# Side-chain replacements in a minibinder against ADP-ribose pyrophosphatase

Target, ADP-ribose pyrophosphatase from Euryarchaeota (possibly a single domain): MEICSAGRLTVEKTEITLPDGKKKERVVVHPGGAVAILPVEGDDCYLIRQYRFAIDDYILEAPAGTIDEGEEPHETAYRELIEETGMRAETFVPKGWIYSSPGYTDERIWLYLARGLSPCSDYCMDDDEVIEVVRVPVADLAAMIADERIVDAKTICLICRCLQ

Starting minibinder, 79 residues: MRALVDAVQRFLDRELIGITEADHERVIRSVERRFGDQAPLGVRFYRAARGRPYALVSLFAPDGTIWMVRGIVRYRRRR

Structure prediction before any mutation:
Amino acid sequence: MEICSAGRLTVEKTEITLPDGKKKERVVVHPGGAVAILPVEGDDCYLIRQYRFAIDDYILEAPAGTIDEGEEPHETAYRELIEETGMRAETFVPKGWIYSSPGYTDERIWLYLARGLSPCSDYCMDDDEVIEVVRVPVADLAAMIADERIVDAKTICLICRCLQ
Amino acid sequence: MRALVDAVQRFLDRELIGITEADHERVIRSVERRFGDQAPLGVRFYRAARGRPYALVSLFAPDGTIWMVRGIVRYRRRR
């Protein structure tokens, strides 16, 4: 039973039957699918510092966004990279997908390595987004994950999948 | 090969209103440069309308790489 919705996000409360036959009440959030992109040029990558309302703080994360109706994930990756960094990329290498938090949501996040970066001259940032693009040496990423300068799960997974 | 270039040409001619000859030629040359004698595993055409309209040609390479070529929509004249 849907108990609320806002835009693409819906919240469902339902009774489920577990594998052992027991019944429990569960809440599931259905946010739709998303992508995350690691843009790399030479020895550097480009992350963003983004304000997250849920934690009331800025965190460092890979460019990411939700898949619009009619888009394939790689098309979303192309668009979101431009929207959040002002850059376009020539190539996208799919790096699979992840669940973000399957304990309460069915969200899947498709992961991409992007190369061949250049400024996008027709880029226009949304008025209500405040995003700082941060250039990070690829060699620094492991240390930044280890010392918790990077704590965003999808970004850590993306780095792991892209920079093996 | 010429079949890939012709398919891209037909997409640009049919699906994009207002693209200039220069942009059209640039997209075609970019496809030719990247996939001249090679055959991609597939091609996808997508017209995006969010923000400024544009066209994407996605060329799927055998190694799993997706090459993205962008054409933008422009008005040719005010009248």

The site comprises a target helix bearing His74, Glu75, Tyr78 and Arg79, the acidic loop before it, a strand running from Arg88 to Pro94, and a loop around Asp122. The binder's third strand pairs with the target strand through backbone hydrogen bonds, while its first and second strands face the helix.

All structures and binding outcomes are computational estimates, with no measurement behind them. Each mutant is made from and compared with the reference, the best design up to that point.

## The paired strand and the neighbouring helix

The first mutant has valine in place of Ile66 and proline in place of Arg70, and its predicted affinity decreases. Both positions lie on the binder's third strand. Val66 keeps the backbone bond to target Phe92 and the contact with His74, but no longer reaches Pro94. Pro70 gives up the salt bridge to target Asp122 and the packing against Tyr78, which binder Val73 meets as the pose shifts. Proline lacks an amide hydrogen and may distort the strand, though either replacement could be responsible.

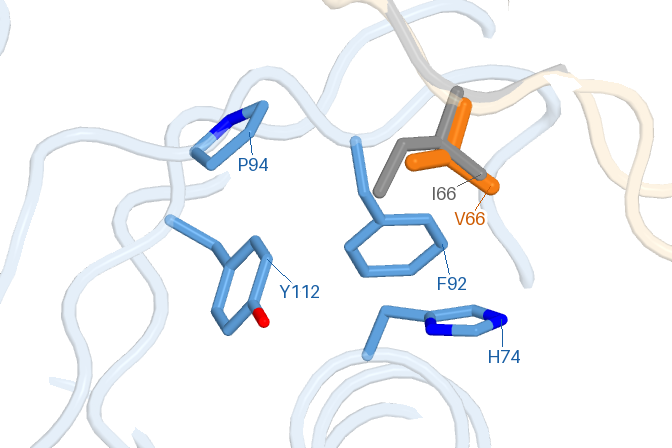
Valine in place of Ile66 near target His74, Phe92 and Pro94, with the old side chain gray, the new one orange and target residues blue. Each close-up shows one of several predicted models, with close polar atoms joined by dashes; some don't hold up in repeat predictions, and the text doesn't count them.

Lysine in place of both Tyr46 and Ile66 gives a large predicted loss. In the reference, first-strand Tyr46 rests against target Glu71 and Glu75, and Ile66 against target His74 and Pro94. The mutant cannot be placed reliably on the target. A charge in the largely nonpolar surroundings of position 66 is one plausible cause.

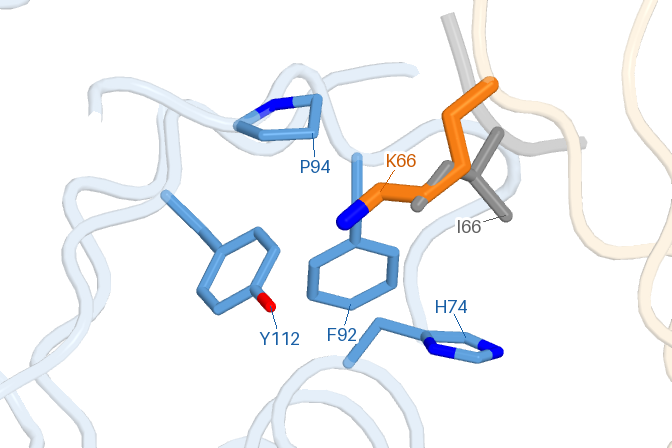
Lysine in place of Ile66, overlaid on the reference pose beside target His74, Phe92 and Pro94.

With histidine in place of Arg44 and phenylalanine in place of Leu56, predicted affinity increases, and this mutant becomes the reference. First-strand His44 still touches target Glu75 but loses that salt bridge and the contact with Glu72. Second-strand Phe56 meets target Glu75 and Tyr78, as leucine did. Meanwhile, binder Arg2 takes over from Arg34 as the salt-bridge partner of target Glu90. These contacts do not reveal which replacement helps.

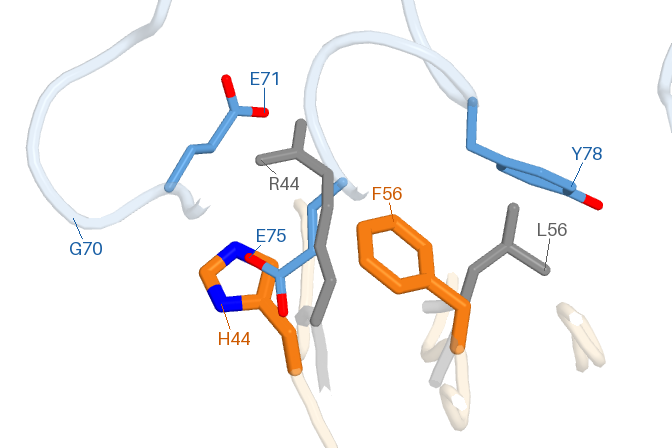
Histidine in place of Arg44 and phenylalanine in place of Leu56 near target Glu71, Glu75 and Tyr78, with the earlier binder overlaid on the new pose.

Threonine in place of Met68 is predicted to be severely damaging. This third-strand methionine lies against target His74, Tyr78 and Phe92 while its backbone bonds to Glu90, and the mutant has no dependable binding geometry. A short, polar, branched side chain probably cannot fill the space among these rings as flexible methionine does.

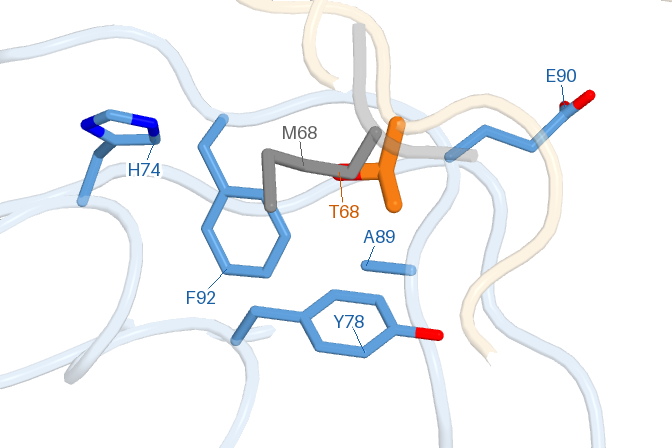
Threonine in place of Met68, with target His74, Tyr78, Glu90 and Phe92.

Arginine in place of His44, together with valine in place of Thr65, yields a predicted gain, and both are carried forward. Arg44 restores the salt bridge to target Glu75 and hydrogen-bonds to the backbone of target Gly70, while binder Tyr54 regains contact with target Tyr78. Third-strand Val65 touches target Thr91 and Val93, as threonine did. Charge pairing and a less polar strand surface may both contribute.

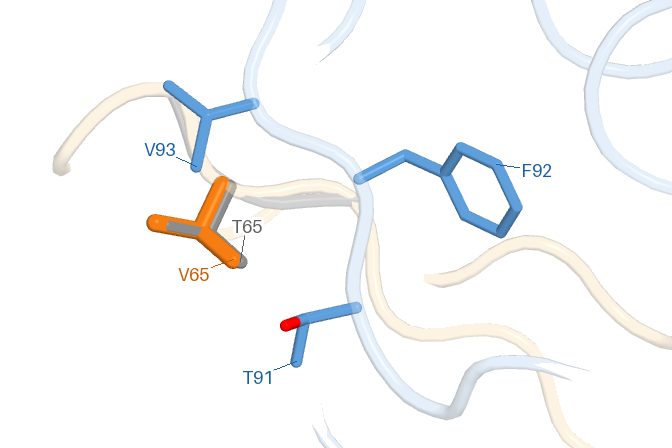
Valine in place of Thr65, beside target Thr91, Phe92 and Val93.

The mutant with glutamate in place of both Arg26 and Met68 is a poorer predicted binder. Position 26, on the binder's second helix, has no persistent target contact in either form. Glu68 retains the backbone bond and the contacts with target Tyr78 and Phe92, but neither it nor binder Ser58 now packs against target His74. A new hydrogen bond from binder Tyr46 to the backbone of target Glu75 does not make up the difference. Glutamate seems to supply some of methionine's reach, with a charge ill suited to the aromatic surroundings.

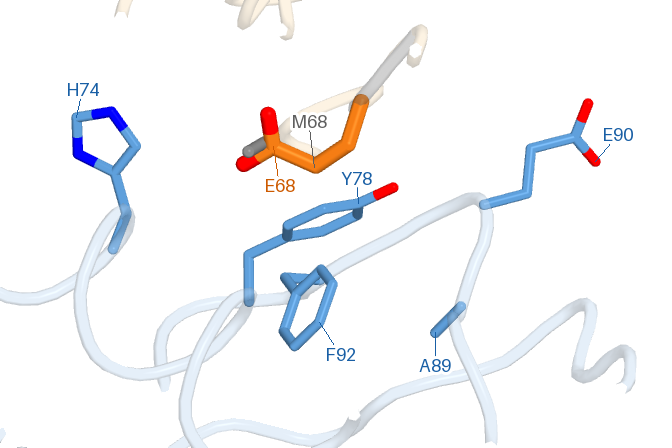
Glutamate in place of Met68, with target His74, Tyr78, Glu90 and Phe92.

Valine in place of Phe56 is predicted to be advantageous and enters the reference. The smaller residue stays against target Tyr78 and releases Glu75, whose backbone now hydrogen-bonds to binder Tyr46. Binder Val65 loses its contact with target Val93. Valine favors strand geometry and may also let the sheet settle more comfortably against the helix.

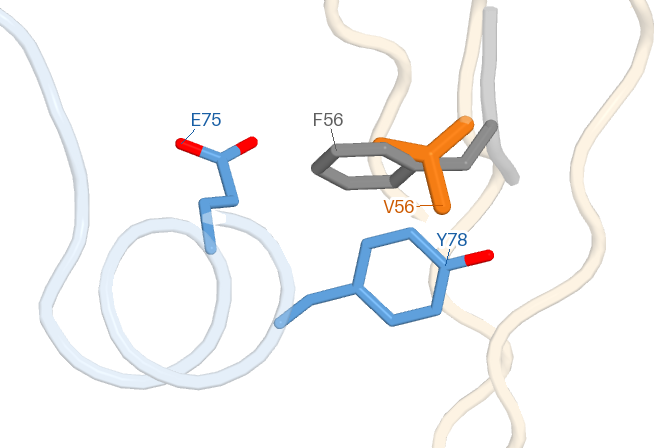
Valine in place of Phe56, next to target Glu75 and Tyr78.

## Around target Glu90

Histidine in place of Arg2 and glycine in place of Phe60 together produce a large predicted loss. The binder's first helix loses its salt bridge to target Glu90, and its second strand loses the ring that lay against target His74. Binder Arg44 and Tyr46 also disengage from target Glu71. Since an ion pair and an aromatic contact disappear together, their shares cannot be separated.

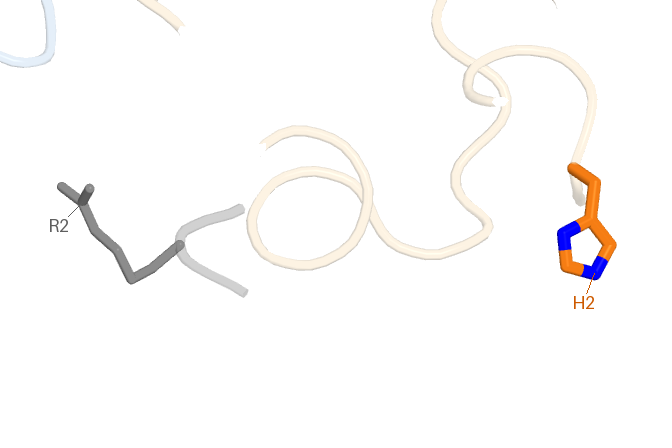
Histidine in place of Arg2, with the earlier binder overlaid on the new pose and no target residue near enough to draw.

Lysine in place of Arg2 is predicted to be tolerated, and the reference keeps arginine. Lysine forms the same salt bridge to target Glu90, suggesting that either long, positively charged side chain can serve here.

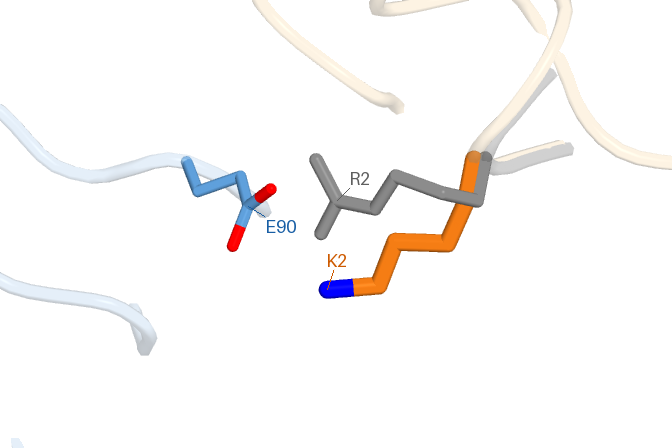
Lysine in place of Arg2, with target Glu90.

With histidine in place of Arg2 and arginine in place of Met68, predicted affinity decreases sharply. No credible complex emerges, so the new contacts are unknown. Histidine is mostly neutral and probably a weak partner for target Glu90, while arginine would bring bulk and charge among the target rings that surround methionine.

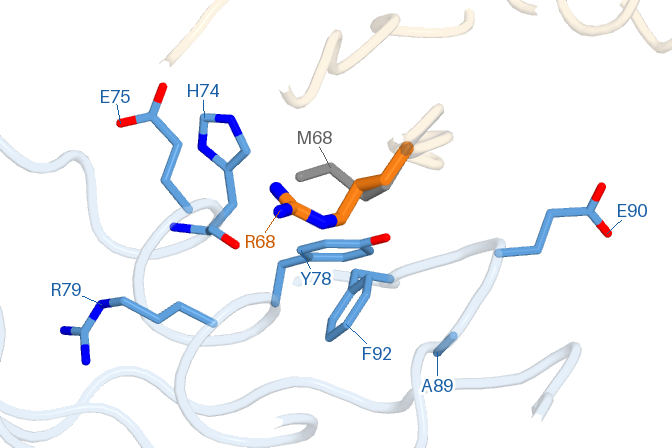
Arginine in place of Met68, overlaid on the reference pose near target His74, Tyr78 and Phe92.

Tyrosine in place of both Gly64 and Trp67 makes a much poorer predicted binder. On the reference's third strand, Gly64 only grazes target Phe92 and Pro94, and Trp67 lies over target Glu90 and Thr91. The mutant's placement is too uncertain to show what either tyrosine does.

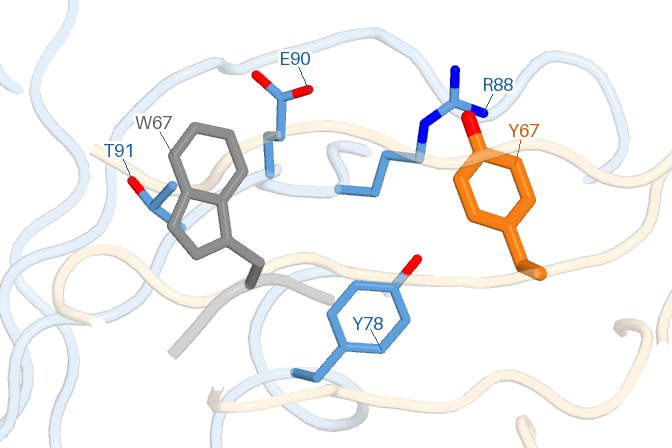
Tyrosine in place of Trp67, overlaid on the reference pose near target Tyr78, Arg88, Glu90 and Thr91.

Glutamate in place of Arg47, combined with tyrosine in place of Trp67, leaves predicted affinity about level, and neither is retained. Binder loop position 47 has no lasting target contact before or after. Tyr67 keeps the contact with target Thr91 but not Glu90. This tolerance points to Tyr64 as the likelier source of the preceding loss, although that replacement is not tested alone.

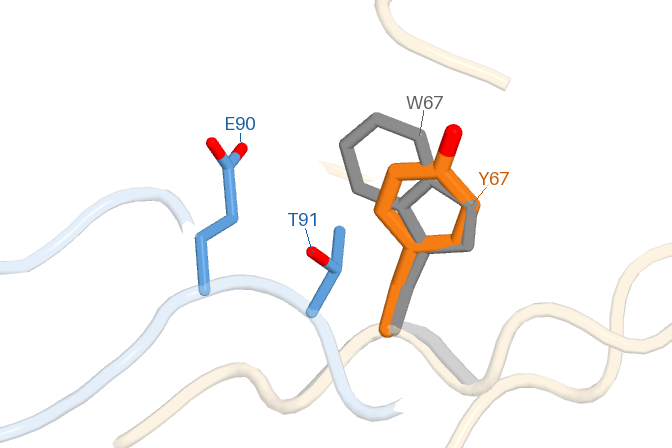
Tyrosine in place of Trp67, beside target Glu90 and Thr91.

## The acidic patch and the Pro94 edge

Arginine in place of both Met1 and Tyr46 results in a predicted loss. Binder position 1 makes no stable target contact either way. Tyr46 hydrogen-bonds to target Glu71 and the Glu75 backbone, whereas Arg46 forms salt bridges to target Asp68 and Glu71 but sits against the positively charged Arg79. Binder Arg44 also loses target Glu71, and binder Tyr54 loses target Tyr78. Repulsion and lost packing may outweigh the new ion pairs.

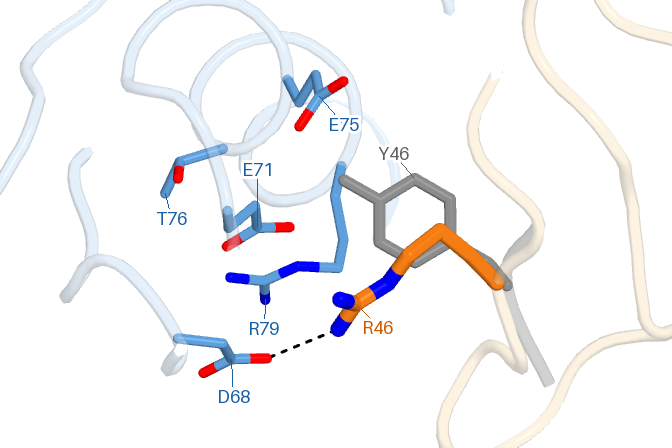
Arginine in place of Tyr46, with target Asp68, Glu71, Glu75 and Arg79.

Histidine in place of Gly64 brings essentially no predicted change, so glycine stays. Like glycine, it only brushes target Phe92 and Pro94, and it adds a marginal contact with Val93. The position can evidently accept some side chains, though this one finds little to hold.

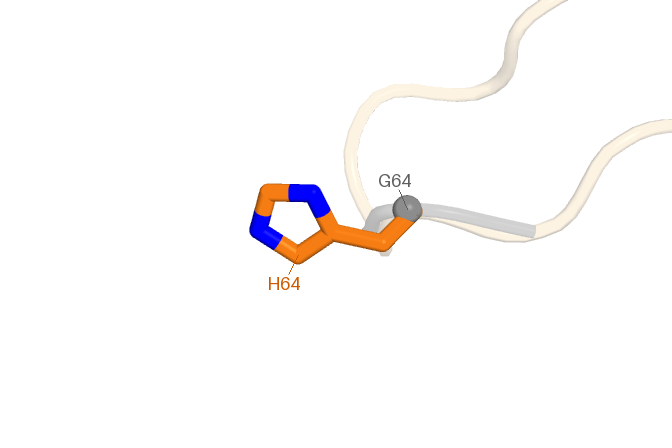
Histidine in place of Gly64, with no target residue near enough to draw.

Histidine in place of Arg44, paired with tryptophan in place of Ile66, is predicted to be damaging. His44 trades the salt bridge to target Glu75 for a hydrogen bond and loses the bond to target Gly70. Trp66 preserves isoleucine's contacts and binder Val65 regains target Val93, but binder Ser58 and Phe60 no longer pack against target His74. Weaker charge pairing, crowding by the large indole ring, or both could account for the result.

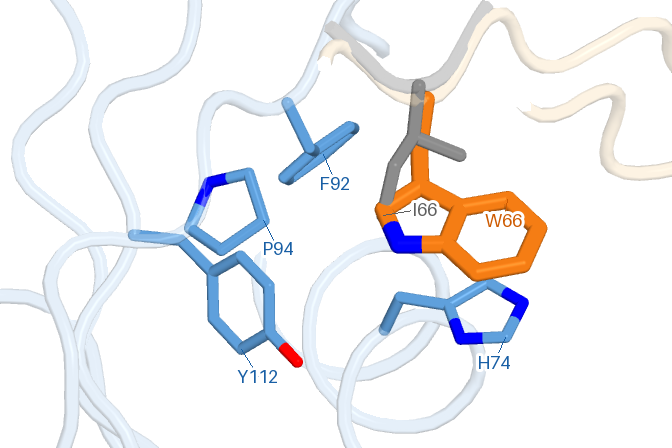
Tryptophan in place of Ile66, with target His74, Phe92 and Pro94.

Phenylalanine in place of Tyr46 and lysine in place of Ile72 give a large predicted loss. Lacking the hydroxyl, Phe46 makes none of tyrosine's hydrogen bonds and rests only on target Glu75. Third-strand Ile72 just reaches target Asp122, while Lys72 has no consistent partner. Binder Arg44 loses target Gly70 and Glu71, and binder Arg34 replaces Arg2 at target Glu90. Added packing by binder Val65 and Arg70 does not compensate. The missing hydroxyl is a plausible cause, but a contribution from Lys72 cannot be excluded.

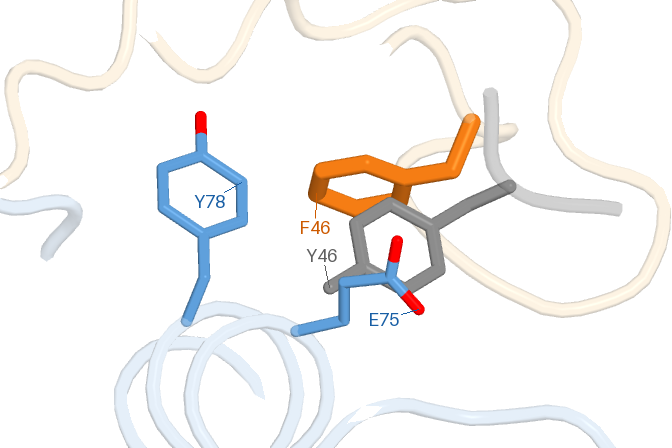
Phenylalanine in place of Tyr46 near target Glu75 and Tyr78, with the earlier binder overlaid on the new pose.

## The whole interface

The best design overall has valine in place of both Leu56 and Thr65, with position 44 returned to its original arginine. It is a far better predicted binder than the starting design, and its interface is modelled with confidence.

Final sequence: MRALVDAVQRFLDRELIGITEADHERVIRSVERRFGDQAPLGVRFYRAARGRPYAVVSLFAPDGVIWMVRGIVRYRRRR

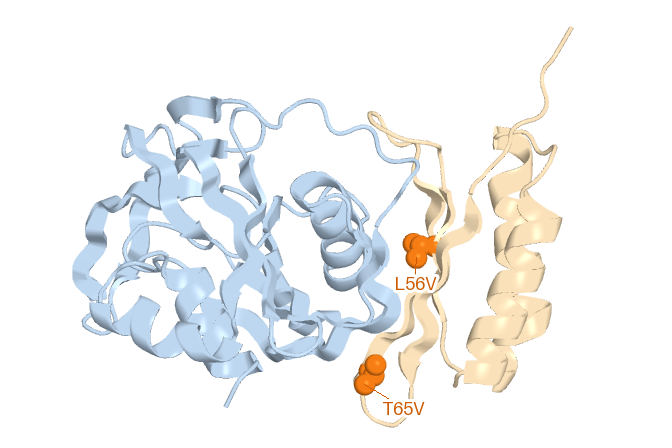
The final complex, with the target pale blue, the binder pale orange and the side chains that differ from the start as orange spheres.

The predictions favor a binder strand that pairs with target Glu90 and Phe92 and presents nonpolar side chains to His74, Tyr78, Phe92 and Pro94. Long, uncharged Met68 is the binder's clearest requirement. Isoleucine is favored at 66, although every alternative comes with a second replacement. Compact valine is preferred to phenylalanine at 56, and valine also suits 65. Binder Ser58 and Phe60 complete the surface against target His74, as do binder Tyr54 and Arg70 against target Tyr78.

Around this core, the predictions favor well-placed polar groups: arginine at 44 for target Glu75, tyrosine at 46 for target Glu71 and the Glu75 backbone, and arginine or lysine at 2 for target Glu90. Binder Arg70 and Arg50 pair with target Asp122 and Asp126, respectively, though neither is tested alone.

The predictions argue against a short polar residue at binder position 68. On the weaker evidence of paired replacements, they also disfavor charge at 66 or 68, positive charge or loss of the hydroxyl at 46, histidine at 2, glycine at 60, tyrosine at 64 and proline at 70.